The target was a DUF4625 domain-containing protein from Bacteroidales, possibly just one domain of it, and the binder was a nanobody.

Target sequence: MLVSCDKDEKADVTKPEIKLNAPKEGAVLKIGDKHGVHFDMDLSDDVMLKSYLIEIHSNFDNHTHTKSGDGTVAFSFKKSYDVSGKKNAHIHHHDIQIPENATPGKYHLMVYCTDAAGNEQRIPERNIVLSKDAPDHDGHHHEH

Starting nanobody: EVQLVESGGGLVQAGGSLRLSCVASGITSNIDFMAWYRQPPGNERDWVATITPEIDFFADSVKGRFTVSRDNAKNTLYLQMNSLEPEDTATYYCWDIKNNIWGQGTLVTVSS

This is the structural model for those sequences.
């Protein structure tokens, strides 16, 4: 009886792997860049991938490094993407658009990845900065 | 071409302080968008600080102990490191974000 329980369903409990290549920890992203944020990531699962989620939200500390009431809105982003049918996926896009009215300052970027069995992996929160005066190369790293 | 040269590293006892310099040179050099990274022996580069015209911010492991300052006339960025611990032992690099240029690094060794 108990020996048959060793035939568990462990194939369903392995989390996918995430390697977020860009944006880098501490990256500066330009507010209002029409080309979007350079996003580069590798995903893998031992069985089958399903989806990933990108989430960005503000991380303003108690210090008022950015002026409140200046007509800006704290930027937020949350979007899921389909990678079903793959064991490995290389993600490269500029889908994240930071509008011109985004509040400058510190933000967290999160990525979650879910496999077909429902196991979920996430990265540690990635620190990024939104800036109006950032150089364009963050989204235009001559990657042709 | 932009070049970055870090200096000011050395051997210091735990609890001590060091000030690192990063001198930027070249026709298009500036220090508006810079970062400090460090590479502990046998490890990957770790983020230390990001510096912009609007704000400066630091990795949690160094917050409250490290600060930055600029001398725009000398095109030099400084990293002031206080209350150093053995875990701060690393080669420290500055990074010009705009031009994607790294310095050669300066070694900091913190003895217990």
């Amino acid at each position: 009886m108990l020996v048959s329980c060793d035939k568990d369903e462990k194939a369903d409990v392995t989390k996918p792997e995430i390697k977020l290549n860009a944006p880098k920890e501490g990256a500066v992203l330009k507010i209002g860049d029409k080309h979007g944020v350079h996003f580069d990531m590798d995903l893998s699962d031992d069985v089958m991938l399903k989806s990933y989620l990108i989430e960005i939200h503000s991380n303003f500390d108690n210090h008022t490094h950015t002026k409140s009431g200046d007509g800006t809105v704290a930027f937020s982003f949350k979007k899921s993407y389909d990678v079903s049918g793959k064991k490995n996926a290389h993600i490269h896009h500029h889908d994240i658009q930071i509008p011109e009215n985004a509040t400058p300052g510190k933000y967290h970027l999160m990525v979650y990845c879910t496999d077909a069995a429902g196991n979920e992996q996430r990265i540690p929160e990635r620190n990024i900065v939104l800036s109006k005066d950032a150089p364009d190369h963050d989204g235009h790293h001559h990657e042709h | 071409e932009v070049q970055l040269v870090e200096s000011g590293g050395g051997l210091v006892q735990a609890g001590g302080s060091l000030r690192l310099s990063c001198v930027a040179s070249g026709i298009t050099s500036n220090i508006d968008f810079m970062a400090w990274y460090r590479q502990p022996p046998g490890n990957e580069r770790d983020w230390v600080a990001t510096i912009t015209p609007e704000i400066d911010f630091f990795a949690d492991s160094v917050k409250g102990r490290f600060t930055v300052s600029r001398d725009n006339a000398k095109n030099t960025l400084y990293l002031q490191m206080n209350s150093l611990e053995p875990e701060d032992t690393a080669t420290y690099y500055c990074w010009d974000i705009k031009n994607n240029i790294w310095g050669q690094g300066t070694l900091v060794t913190v003895s217990s």

Every structure and binding outcome here was computed, and none was measured. Numbering runs sequentially along each chain, not by an antibody scheme.

The site combined target strand residues, including Val28, Gly105, Lys106, Asn127 to Val129 and Ser131, with loops around Gly26 and Lys132 to Pro135. The nanobody's CDR2 covered the strands, while its CDR1 Phe33 met target Val28 and Asp133 to Pro135. Framework Tyr37 and Trp47 lay by target Glu25, and CDR3 reached target Pro135 and His137. Each variant was built on the best design so far, the incumbent.

## Variant 1: position 57

With tyrosine in place of Phe57, the binder showed a predicted gain in affinity and became the incumbent. This CDR2 ring kept target Lys106 and Val129 and traded Ile128 for Gly105. Elsewhere, hydrogen bonds from binder Thr50 to the target Gly26 backbone and from binder Glu54 to target Ser131 were lost, so the contacts did not readily explain the gain.

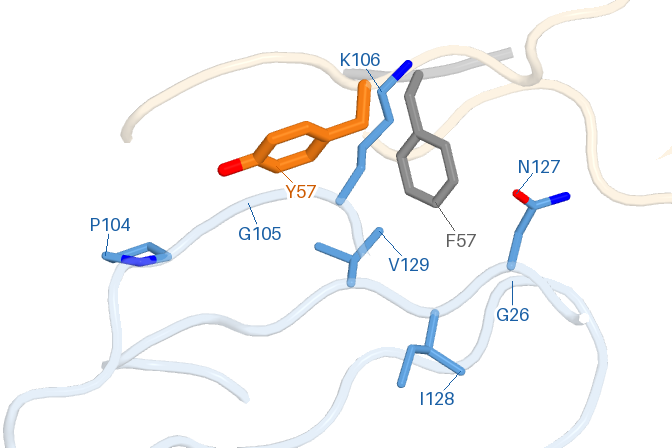
Tyrosine (orange) in place of Phe57 (gray), with target residues including Gly105, Lys106, Ile128 and Val129 in blue. In every panel, a dashed line is a polar contact in that particular model; the discussion ignores those that don't recur across predictions.

## Variant 2: position 58

Binding was evaluated for alanine in place of Phe58, which hurt it badly in the prediction. This CDR2 residue had hydrogen-bonded to target Lys106 through its backbone, and the variant could not be placed reliably. Alanine retains that backbone, so the ring may have supported the binder's local structure.

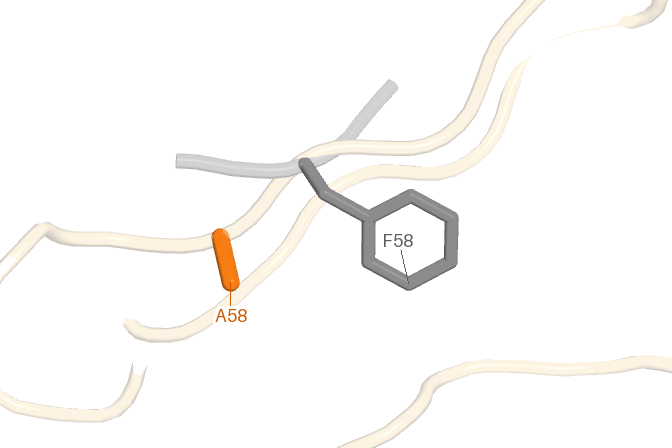
Alanine in place of Phe58, with no target residue near enough to draw.

## Variant 3: position 33

What threonine in place of Phe33 did was sharply reduce predicted binding. In the incumbent, the CDR1 ring rested against target Asp133 and Ala134, and without it no dependable complex emerged. A short polar side chain probably could not cover that loop.

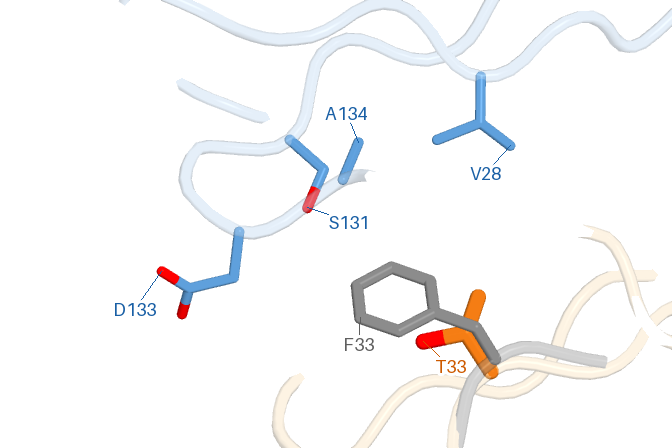
Threonine in place of Phe33, laid onto the incumbent's pose near target Val28, Asp133 and Ala134.

## Variant 4: position 98

As a result of glycine in place of Lys98, computed affinity fell steeply. The CDR3 lysine had leaned on target Pro135, and the variant's position was uncertain. Removing the side chain may have cost a nonpolar contact with the proline ring and loosened CDR3.

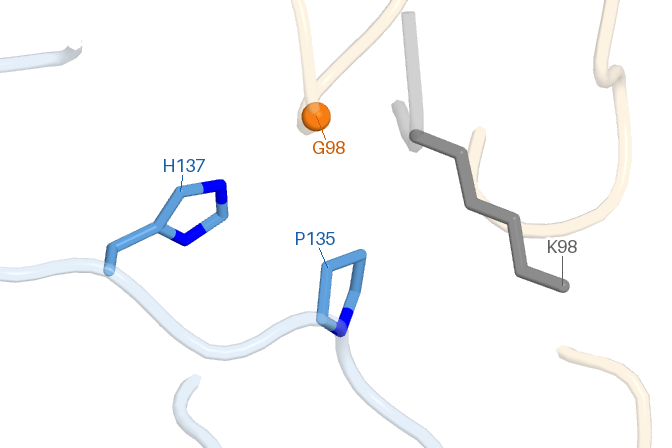
Glycine in place of Lys98, beside target Pro135 and His137.

## Variant 5: position 54

The affinity prediction for tryptophan in place of Glu54 was a large decline from the incumbent. The CDR2 glutamate had sat close to target Asp133, another negative charge, yet replacing it left no credible binding mode. Any relief from repulsion was perhaps outweighed by putting a bulky ring at a polar edge.

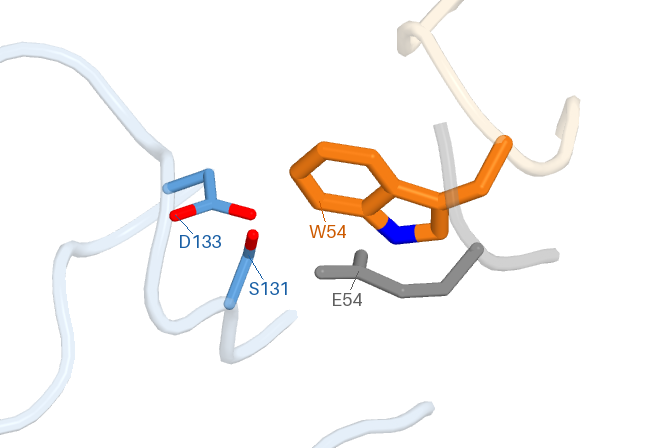
Tryptophan in place of Glu54, near target Ser131 and Asp133.

## Variant 6: positions 50 and 100

With arginine in place of Thr50 and tyrosine in place of Asn100, the binder showed a large predicted loss in affinity. Thr50 in CDR2 had only grazed target Gly26 and Val28, while Asn100 in CDR3 had no lasting contact. The variant found no clear orientation. Arginine may have crowded the interface, but neither edit was tested alone.

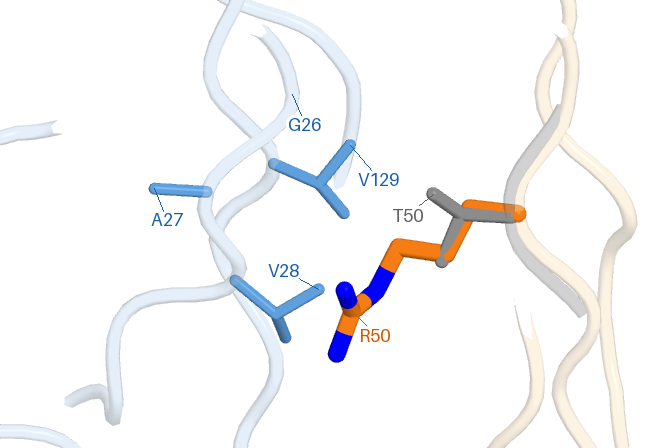
Arginine in place of Thr50, laid onto the incumbent's pose near target Gly26, Val28 and Val129.

## Variant 7: position 33

Binding was modelled for asparagine in place of Phe33, which hurt it severely. No trustworthy arrangement replaced the ring's contact with target Asp133 and Ala134. An amide can offer hydrogen bonds, but this loop seemed to favor a broad nonpolar surface despite its aspartate.

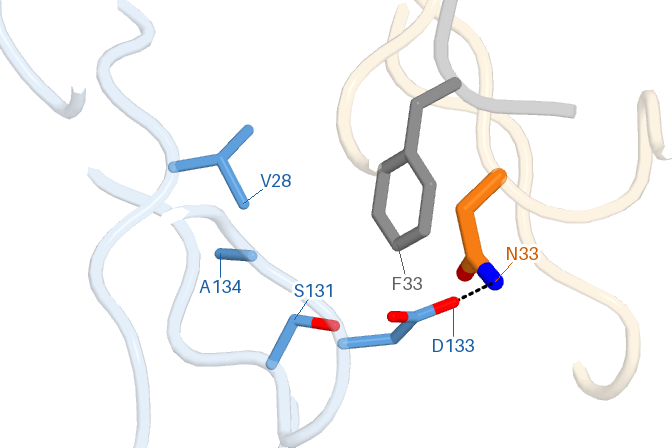
Asparagine in place of Phe33, with target Val28, Ser131, Asp133 and Ala134.

## Variant 8: position 33

Methionine in place of Phe33 reduced predicted binding. The nanobody took a different pose, with residue 33 against target Lys106 and Val129 instead of Asp133 and Ala134. The loss was milder than with threonine or asparagine, suggesting that a long, flexible hydrophobe could find a surface, though it did not preserve the original orientation.

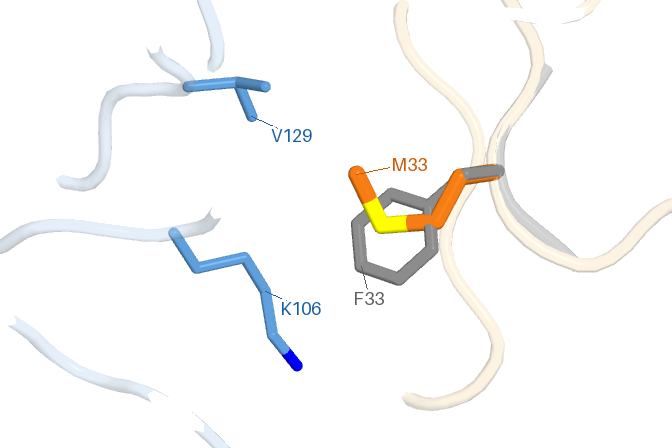
Methionine in place of Phe33, with the old binder laid onto the new pose beside target Lys106 and Val129.

## Variant 9: position 58

As a result of glycine in place of Phe58, expected affinity dropped heavily. Where the incumbent had a backbone hydrogen bond to target Lys106, the variant had no well-defined interface. As with alanine, losing the ring may have unsettled the segment presenting that bond.

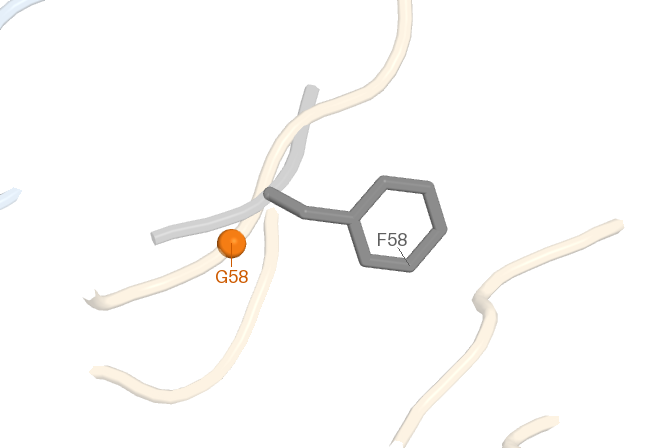
Glycine in place of Phe58, with no target residue within drawing range.

## Variant 10: position 98

The prediction for glutamate in place of Lys98 was a steep decline in affinity. The contact with target Pro135 gave way to an unresolved complex. Glutamate has a shorter hydrocarbon stretch than lysine, and its charge may also have been unwelcome near the loop carrying target Asp133.

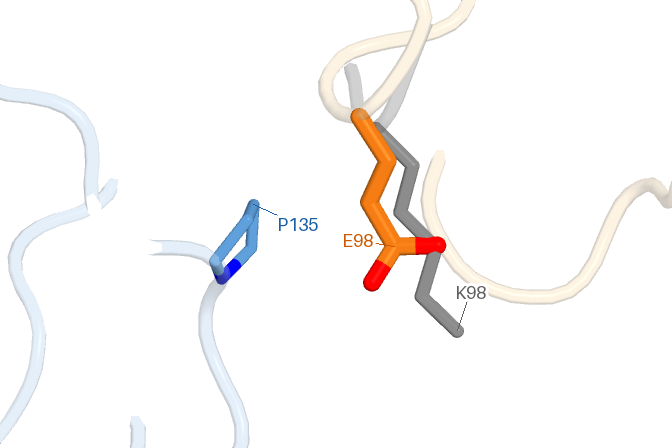
Glutamate in place of Lys98, laid onto the incumbent's pose next to target Pro135.

## Variant 11: positions 58 and 98

With glycine in place of Phe58 and tryptophan in place of Lys98, the binder showed a major loss in modelled affinity. The original residues had met target Lys106 and Pro135, respectively, and the variant did not dock convincingly. Glycine at 58 had been very damaging alone, so this said little about the tryptophan.

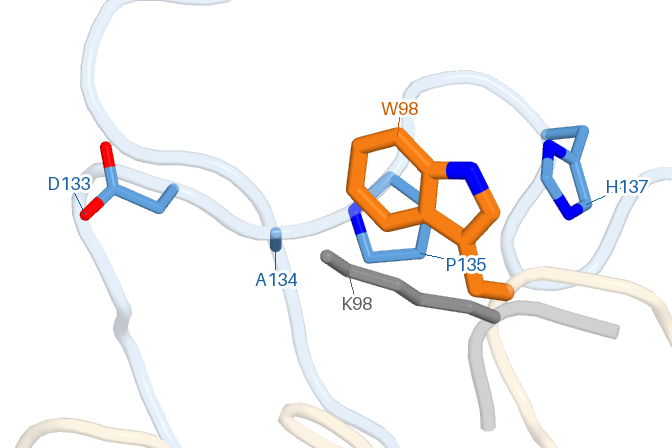
Tryptophan in place of Lys98, with target Asp133, Ala134, Pro135 and His137.

## Variant 12: positions 33 and 57

Binding was computed for aspartate in place of Phe33 with phenylalanine in place of Tyr57, a pair that hurt it greatly. Phe33 had touched target Asp133 and Ala134, and Tyr57 had covered target Gly105, Lys106 and Val129. No reliable new contacts could be assigned. Aspartate may have repelled Asp133, but the other edit undid an earlier gain, so the blame could not be divided.

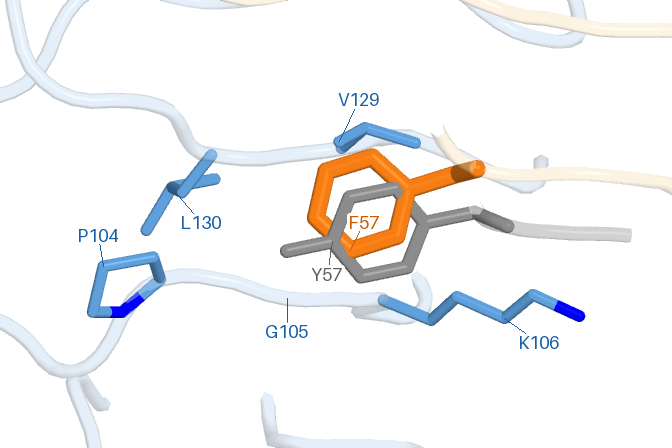
Phenylalanine in place of Tyr57, near target Gly105, Lys106 and Val129.

## Variant 13: position 97

What threonine in place of Ile97 did was weaken predicted binding by a wide margin. In the incumbent, this CDR3 isoleucine lay against target Pro135, and the edit left the placement doubtful. Threonine keeps the branched shape but is smaller and polar, which suggested that nonpolar bulk mattered here.

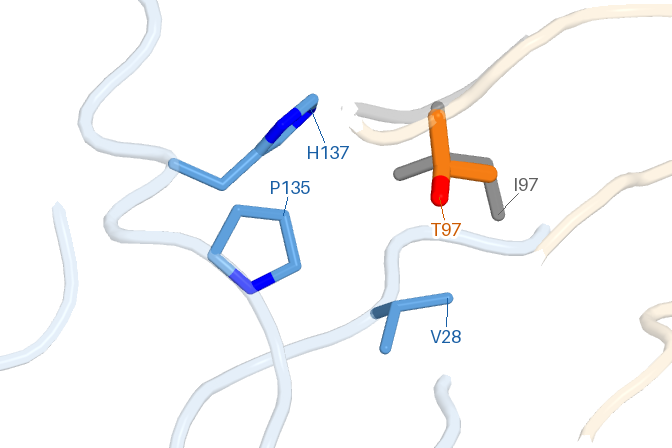
Threonine in place of Ile97, laid onto the incumbent's pose near target Val28, Pro135 and His137.

## Variant 14: position 33

As a result of isoleucine in place of Phe33, computed affinity decreased sharply. With the ring gone from target Asp133 and Ala134, the complex was again poorly defined. Hydrophobicity alone appeared insufficient, and the series pointed to the reach and flat face of phenylalanine.

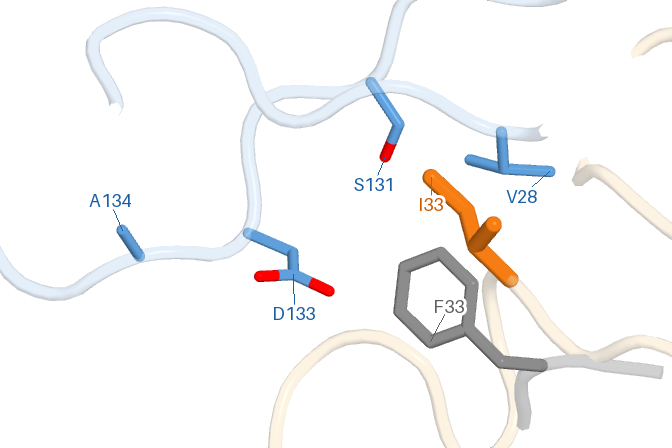
Isoleucine in place of Phe33, with target Val28, Ser131, Asp133 and Ala134.

## Variant 15: position 58

The affinity prediction for glutamine in place of Phe58 fell far below the incumbent's. No secure pose remained in which to look for the backbone bond to target Lys106. A longer polar side chain thus joined alanine and glycine as a poor substitute, consistent with a structural role for the ring.

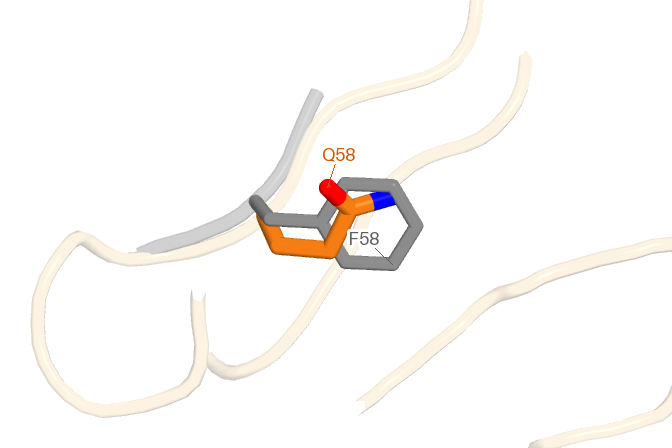
Glutamine in place of Phe58, laid onto the incumbent's pose, with no target residue close enough to show.

## Variant 16: positions 52 and 57

With valine in place of Thr52 and leucine in place of Tyr57, the binder showed a predicted gain in affinity, and both CDR2 edits were carried forward. Thr52 had lacked a consistent contact in the incumbent, whereas valine met target Val28, Val129 and Ser131. Leucine kept target Lys106 and Val129, left Gly105, and added Asn127 and Ile128.

The pose shifted too. Binder Thr50 regained its hydrogen bond to the target Gly26 backbone. Binder Glu54 regained its bond to target Ser131, touched Pro104 and no longer sat close to Asp133. Binder Lys63 lost a salt bridge to target Asp61 but escaped the like charge of target Lys106. Aliphatic side chains plausibly fitted the nonpolar strand surface better, though neither edit could be credited alone.

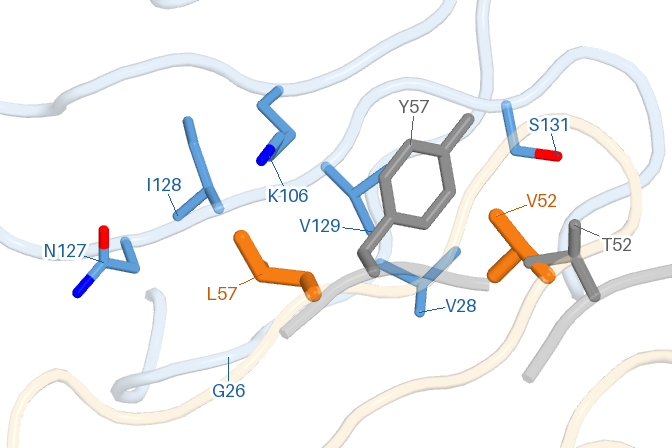
Valine in place of Thr52 and leucine in place of Tyr57, with target Val28, Lys106, Asn127 to Val129 and Ser131.

## Variant 17: position 57

Binding was evaluated for methionine in place of Leu57, which helped it in the prediction and gave a new incumbent. Methionine retained target Lys106, Asn127, Ile128 and Val129 and also reached Gly26. Its longer, unbranched chain probably let it follow the strands out to the neighboring loop.

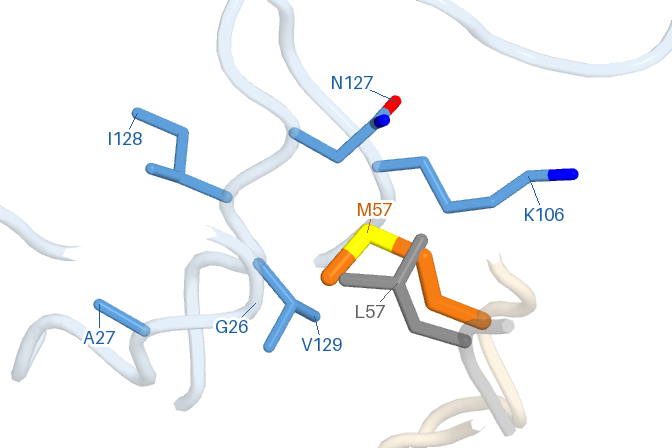
Methionine in place of Leu57, with target Gly26, Lys106 and Asn127 to Val129.

## The resulting design

The best design overall was variant 17, with valine in place of Thr52 and methionine in place of the original Phe57. It was predicted to bind far better than the starting nanobody, through a confidently modelled interface.

Final nanobody: EVQLVESGGGLVQAGGSLRLSCVASGITSNIDFMAWYRQPPGNERDWVATIVPEIDMFADSVKGRFTVSRDNAKNTLYLQMNSLEPEDTATYYCWDIKNNIWGQGTLVTVSS

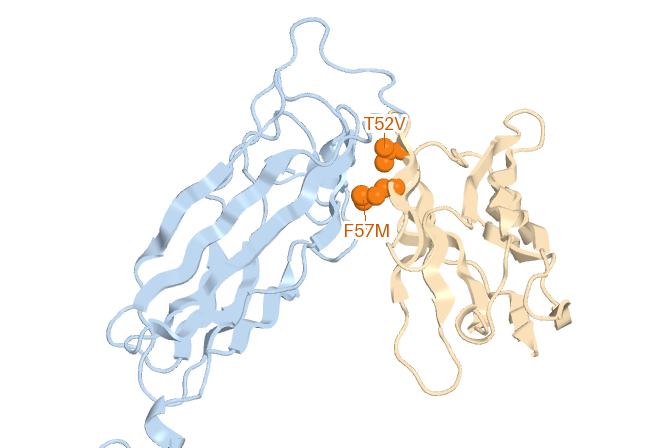
The whole final complex, with the target pale blue, the binder pale orange, and the changed side chains, Val52 and Met57, as orange spheres.

The predictions favored aliphatic CDR2 side chains over the target's strands: a compact valine at 52 against target Val28 and Val129, and a flexible methionine at 57 spanning target Gly26, Lys106 and Asn127 to Val129. Two binder rings flanked them, Phe33 against target Val28 and Asp133 to Pro135, and the unedited Trp47 against target Glu25, Gly26 and Asn127. Binder Ile55 added contact with target Lys106. Polar binder residues supplied the hydrogen bonds, Thr50 to the target Gly26 backbone and Glu54 to target Ser131 and the Lys132 backbone.

The predictions also favored keeping binder Phe58, Ile97 and Lys98, although these were not among the final design's main contacts. They argued against nonaromatic residues at 33, small or polar ones at 58, tryptophan at 54, threonine at 97, and glycine or glutamate at 98.